The starting design is a 76-residue minibinder that lays a strand along the edge of a sheet in its target, an AB hydrolase-1 domain-containing protein from Pseudomonadota.

Target: MNSGPQAYVQAQALFLYPADWIAANSARLADDEAHALAHFPDTENLLRRIHALETFNIEAELARIQTPTLLIANRDDMLVPWQQSRHLAKVLPNARLVLLEYGGHASSISDPLPFQRALLDFLSAQT

Starting binder: SDIYALALFFEEDGFFDASYLFRIDPDGEIVLEERDEEISLQEALDRVLKFADKYKDEPEKGVKVLSSSFFYPFFS

Backbone model:
């Protein structure tokens, strides 16, 4: 019988990382599971997050953002479809999308070099 | 003068967005000014909107980097 927090933490890896990365990093993920269980979000924080989503119309607010914006998304993201980031790039007046092919939702962790390259290229281009 | 970049992306054990504030000087040096981890989605949104408002008259001075993890609550 699985506890709710433990089952939740164990399932997260499936949505965050590519399958081959999970297989190659099993020891690290076991350590992360123990750490995540120790820091599992309390119910009140989760409810505040859900409430914010229910009471806020964010798309209209974002459409007014004029500052240059880089959006980084992953084609293999199992949690957030990359097409949502493509839609946001169309709504924002001054945005561009960088679509990475590998790394899943948490590509900043699982495949950090292409993520870091996209970030640093954008920052360096500002001068 | 300096350009500031607010970056929000998924970090730390795969659970939460982290917020970074970078300063980019005219010589191109990138300095990490602030780092906050485990911020709520509401706080991340507030930071993005306040940052954009701060630079609304000089948008090229306050740029942003947003990862896909930030977007899910906006369109679900």
């Amino acid at each position: 019988m699985n506890s709710g927090p433990q089952a939740y933490v164990q399932a997260q890896a499936l949505f965050l990382y590519p399958a081959d990365w999970i297989a190659a990093n099993s020891a690290r993920l076991a350590d992360d599971e123990a750490h995540a269980l120790a820091h599992f979000p309390d119910t009140e924080n989760l409810l505040r997050r859900i409430h914010a989503l229910e009471t806020f119309n964010i798309e209209a607010e974002l459409a007014r953002i004029q500052t240059p914006t880089l959006l980084i998304a992953n084609r293999d993201d199992m949690l957030v479809p990359w097409q949502q980031s493509r839609h946001l790039a169309k709504v924002l007046p001054n945005a561009r999308l960088v679509l990475l092919e590998y790394g899943g939702h948490a590509s900043s962790i699982s495949d950090p070099l292409p993520f870091q390259r996209a970030l640093l290229d954008f920052l360096s281009a500002q001068t | 003068s300096d350009i500031y970049a607010l970056a929000l992306f998924f970090e730390e054990d795969g659970f939460f967005d982290a917020s970074y504030l970078f300063r980019i000087d005219p010589d191109g040096e990138i300095v990490l000014e602030e780092r906050d981890e485990e911020i709520s989605l509401q706080e991340a949104l507030d930071r993005v909107l306040k940052f954009a408002d701060k630079y609304k008259d000089e948008p090229e001075k306050g740029v942003k980097v947003l990862s896909s993890s930030f977007f899910y609550p906006f369109f679900s």

Binder K64, L66 and S68 make backbone hydrogen bonds with target P68, L70 and I72. On one side, binder V65 and the neighboring strands meet target L119, F122 and L123. On the other, the binder's helices cover target I58, V80 and L88. Every structure and effect here comes from a prediction model, and no binding was measured. All mutations are in the binder.

What happens with F74E, when this second-helix phenylalanine rests on target I58? The design is predicted to impair binding. E74 finds no steady partner and the binder shifts, probably because a carboxylate is a poor substitute for a ring against isoleucine.

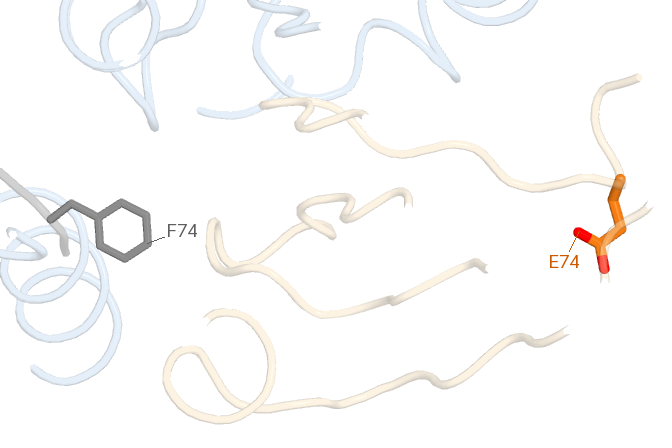
F74E, with the old binder overlaid on the new pose, the old side chain gray and the new orange; target residues, blue in these close-ups, are too distant to appear. Dashes in these pictures mark polar contacts in a single prediction; a bond that most other predictions lack is treated as absent in the text.

How does E12M/V65T/Y72M fare? Loop residue E12 grazes target I109, strand residue V65 contacts target L70, I72, L119 and F122, and helical Y72 lies on target V80. The calculation strongly disfavors the combination. M12 reaches target L16 and M72 meets L79 and V80, but T65 loses I72 and F122. A hydroxyl in that nonpolar patch is a plausible cost, though its share cannot be separated.

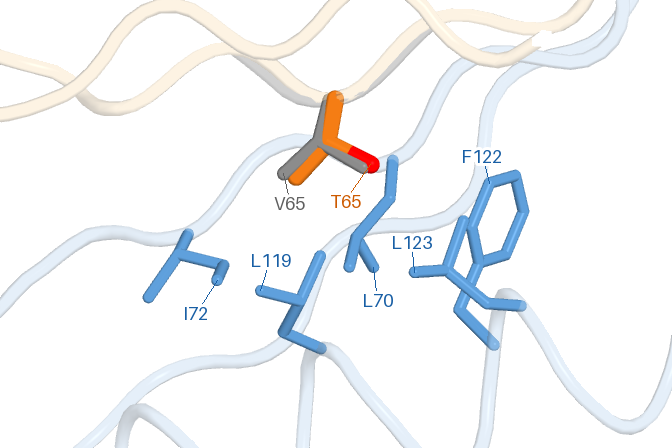
V65T beside target L70, I72, L119, F122 and L123.

Does D25T matter, on the second strand, where the aspartate only brushes target T127? The design is far inferior by the score. T25 is equally peripheral, while binder F9 and F10 lose contacts with target S108. Nothing at the mutated site explains so large an effect.

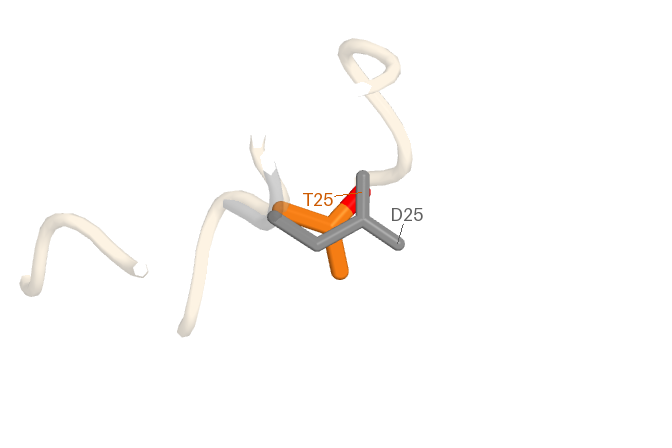
D25T, with no target residue near enough to show.

What if Y72E replaces the tyrosine lying on target V80? The calculation disfavors it. The glutamate makes no lasting contact, the pose moves, and binder S68 leaves target A73. Valine offers a charge nothing to pair with, so the loss of nonpolar cover is the likely cause.

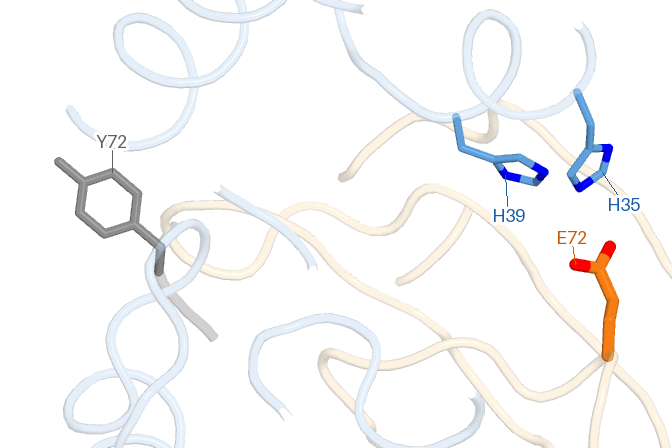
Y72E with target H35 and H39, the old binder overlaid on the new pose.

How does S68E affect the second helix, where serine bonds to the backbone of target I72, touches A73 and hydrogen-bonds to D77? It is predicted to impair binding. E68 keeps the backbone bond and reaches target V80, but places its negative charge near D77. A hydrogen bond has probably been traded for repulsion.

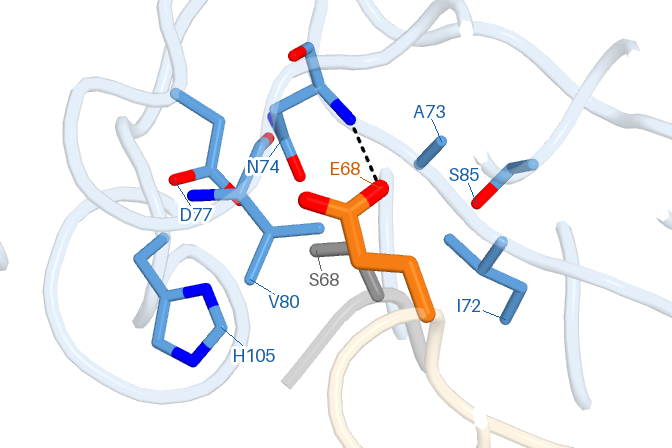
S68E among target I72, A73, D77 and V80.

What comes of G62A, in the pairing strand, where glycine lightly touches target T67 and P68? The design is far inferior by the score, and the model cannot place it reliably. The old contacts are too faint to explain this, so it does not establish that the site needs glycine.

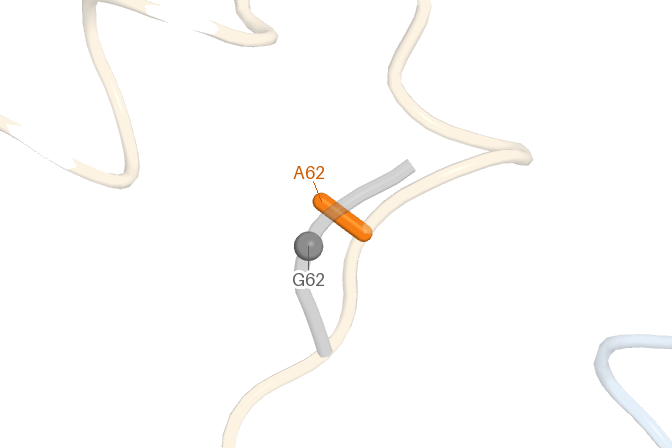
G62A, with no target residue within drawing range.

What does E60W do in a loop that just skims target P68? It is predicted to impair binding severely, and no dependable pose emerges. A bulky ring might disturb the approach to the pairing strand, but the contacts offer no evidence for that.

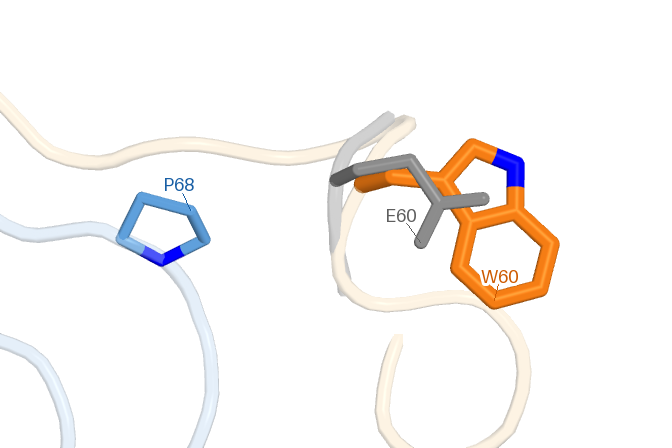
E60W near target P68, the variant overlaid on the earlier pose.

Consider A7T/F15M/D25Y: strand residues A7 and D25 graze target L119 and T127, respectively, while loop residue F15 rests on target Q12 and A36. How does it compare? The calculation heavily disfavors it and leaves its placement uncertain. Replacing D25 was costly before, but any of these mutations could contribute.

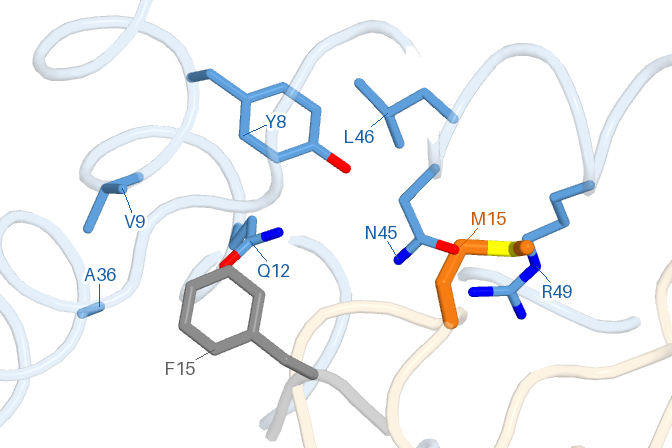
F15M near target Y8, Q12, A36 and R49, the variant overlaid on the earlier pose.

What follows from I30M/K64I/P73S? I30, on the third strand, touches target L123. K64 hydrogen-bonds to target T67 and T69 besides pairing through its backbone, and helical P73 brushes target L53. The combination is predicted to improve binding and becomes the working design. In a shifted pose, M30 meets target L119, S73 meets S108, and I64 lies against both threonines with its backbone bonds intact. Binder D17 also gains a salt bridge to target R49. Isoleucine suits strands and can cover threonine methyl groups, which may help, although no mutation is tested alone.

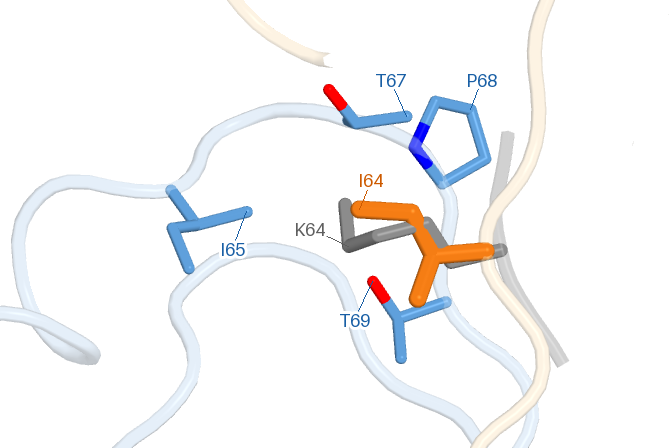
K64I against target I65, T67, P68 and T69.

How does the working design respond to G14V/F51N/S69V? Loop residue G14 has no steady partner, and helical F51 barely reaches target T67. S69 now hydrogen-bonds to target N74, H105 and S107 and touches A106 and F115. The result is far inferior by the score, with no trustworthy pose. Valine lacks the hydroxyl for that polar network, a likely cost, though the other mutations could disturb the binder's fold.

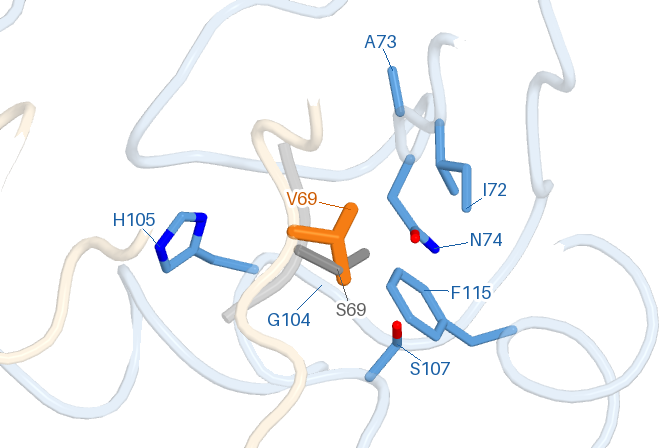
S69V surrounded by target N74, H105, S107 and F115.

And D27S/G62A/V63A? Loop residue D27 has no regular target contact, G62 skims target T67 and P68, and its strand neighbor V63 contacts target F122 and Q126. The calculation favors this design, and all three mutations are carried forward. S27 and A62 remain peripheral, and A63 keeps F122. The pose shifts, bringing binder A5 onto target L123 and F9 onto F115, while the salt bridge disappears. A smaller residue 63 may let the sheet settle differently. G62A, so costly earlier, is evidently tolerated in this setting.

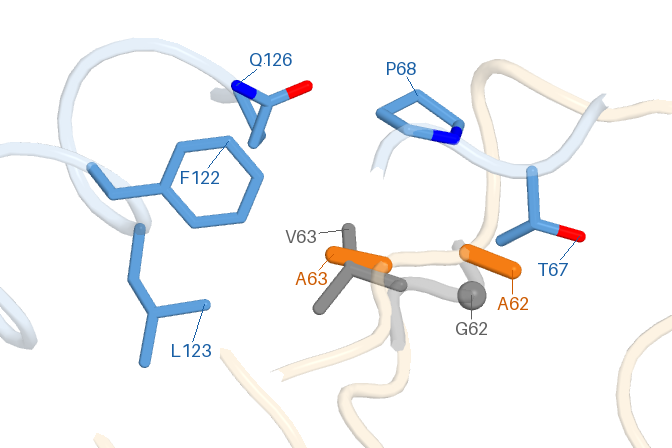
V63A and G62A beside target T67, P68, F122, L123 and Q126.

What is the effect of F10P, where the loop phenylalanine touches target A106 and I109 and its backbone bonds to S108? The design is superior by the score and takes over as the working design. Proline keeps those contacts, while binder F9 gains target L119, F15 gains L79 and F16 gains R49. Proline restricts the backbone, so it may hold the loop in a shape that presents the nearby rings well.

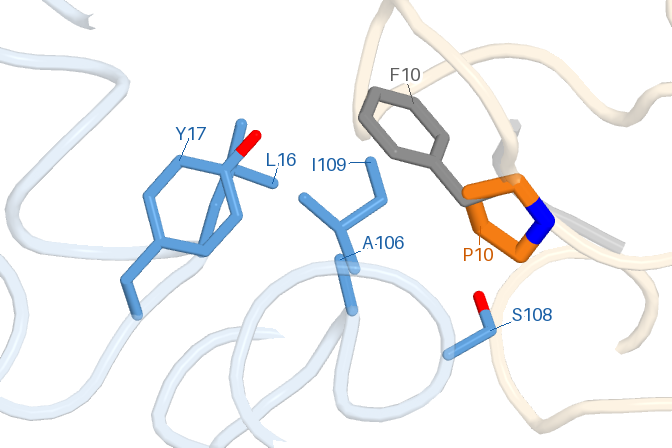
F10P near target L16, A106, S108 and I109.

Where does E38W/A63S/L66V lead? Loop residue E38 has no settled partner, A63 now only grazes the target around P68 and F122, and strand residue L66 covers target T69 and L71. Binding is predicted to be impaired. W38 and S63 add no firm contact. V66 keeps its backbone bonds but loses T69, and binder P10 loses its bond to target S108. The shorter side chain may cover the strand less well, but its role is not isolated.

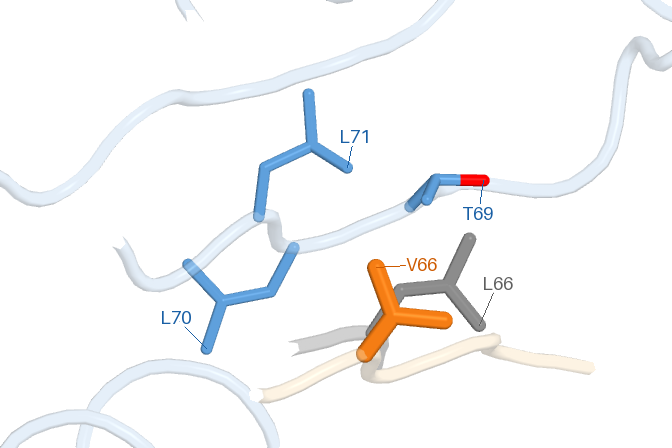
L66V against target T69, L70 and L71.

What about I3Y/D13V/V65L? I3, on the first strand, touches target Q126 and T127, loop residue D13 brushes target Q12 and I109, and V65 sits against target L70, L119 and F122. The calculation disfavors the set. Y3 keeps its partners, V13 reaches target A36 and L65 adds L123, but binder A5 loses L123, and F9 and P10 lose contacts with S108. The extra bulk may displace the first strand.

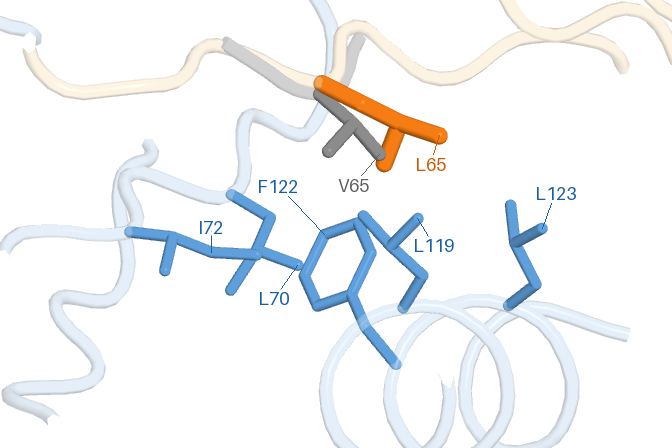
V65L among target L70, I72, L119, F122 and L123.

How does A5V/I64V/F75W compare? Strand residues A5 and I64 rest on target L123 and on T67 and T69, respectively. F75, in the final loop, touches target Q84 and H87, with a backbone bond to Q84. This design is inferior by the score. Both valines keep the old partners, whereas W75 has none that persist, and binder F9 loses target S108 and L119. Either a poorly fitting tryptophan or a nudged first strand could be responsible.

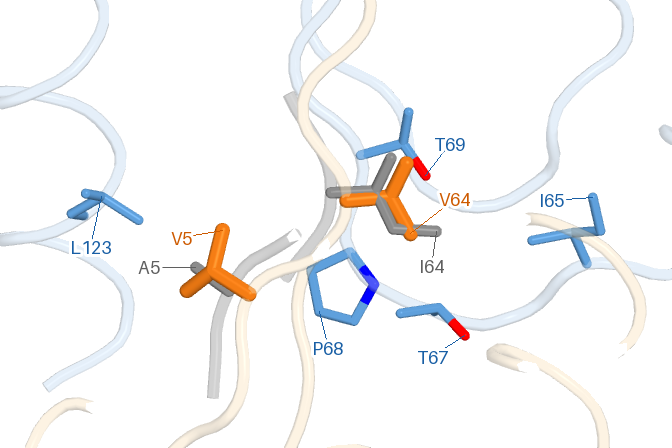
I64V and A5V with target I65, T67, P68, T69 and L123.

What does F9E/A62L/F71I bring? F9, on the first strand, contacts target S108, F115 and L119, A62 skims target T67 and P68, and helical F71 lies on target L71, S85 and L88. It is predicted to impair binding sharply. L62 meets T67, but neither E9 nor I71 holds a contact, and the pose shifts. Removing aromatic anchors on both sides of the paired strand probably accounts for much of the loss.

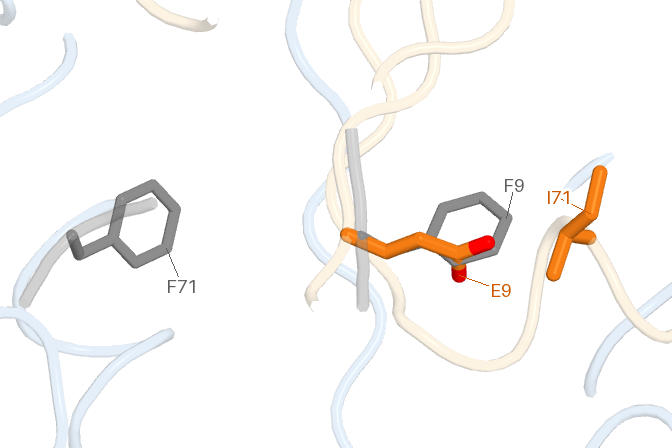
F71I and F9E, the old binder overlaid on the new pose, with no target residue close enough to draw.

What happens with D13H/L66M/F75Q, given that D13 brushes target Q12 and I109, L66 covers T69 and L71, and F75 meets Q84 and H87? The score is about level, and the working design stays. H13 grazes target D32, M66 keeps L71 and the backbone bonds, Q75 disengages, and binder F71 loses its packing. The contacts do not explain the tie, which cautions against treating F75, or L66's contact with T69, as essential.

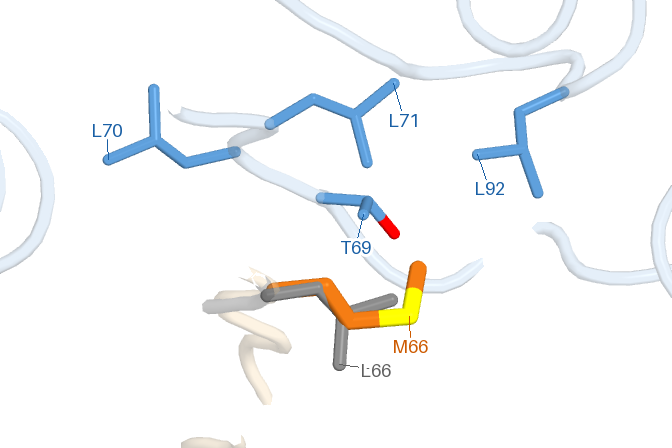
L66M beside target T69, L70, L71 and L92.

Does S76N make a difference at the binder's C-terminus, where serine has no steady partner? The calculation has no real preference, so the mutation is not kept. N76 is also unengaged, as might be expected of a polar chain end, although binder F71 loses target L71 and S85.

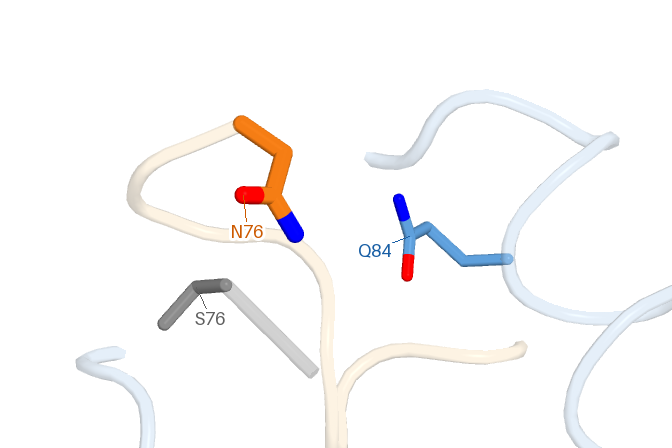
S76N near target Q84, the old binder overlaid on the new pose.

The best design overall carries F10P/D27S/I30M/G62A/V63A/K64I/P73S. It is far superior to the start by the score, and its interface is predicted with confidence.

Final binder: SDIYALALFPEEDGFFDASYLFRIDPSGEMVLEERDEEISLQEALDRVLKFADKYKDEPEKAAIVLSSSFFYSFFS

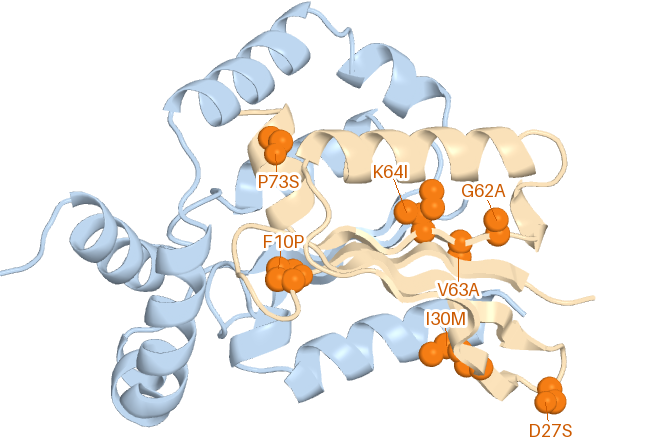
The final complex, with the target pale blue, the binder pale orange and the side chains that differ from the start as orange spheres.

For this target, the predictions favor a binder strand that pairs with target P68, L70 and I72, with nonpolar side chains on both faces. The best design uses I64 and L66 over target T67, T69 and L71, and a compact V65 against target L70, L119 and F122. Binder A5, I24 and M30 cover target L123. Binder F9 supplies a ring for target F115 and L119, followed by a proline that keeps the backbone bond to target S108.

In the binder's second helix, the predictions favor serine at 68 to hydrogen-bond with target D77, and probably at 69 as well. Aromatic residues at 71, 72 and 74 suit the nonpolar surfaces at target L88, V80 and I58, respectively. They disfavor glutamate at binder 68, 72 and 74, and more tentatively at 9, as well as a polar or larger residue at 65. Replacing binder D25 or E60 also looks risky, although neither makes a firm target contact.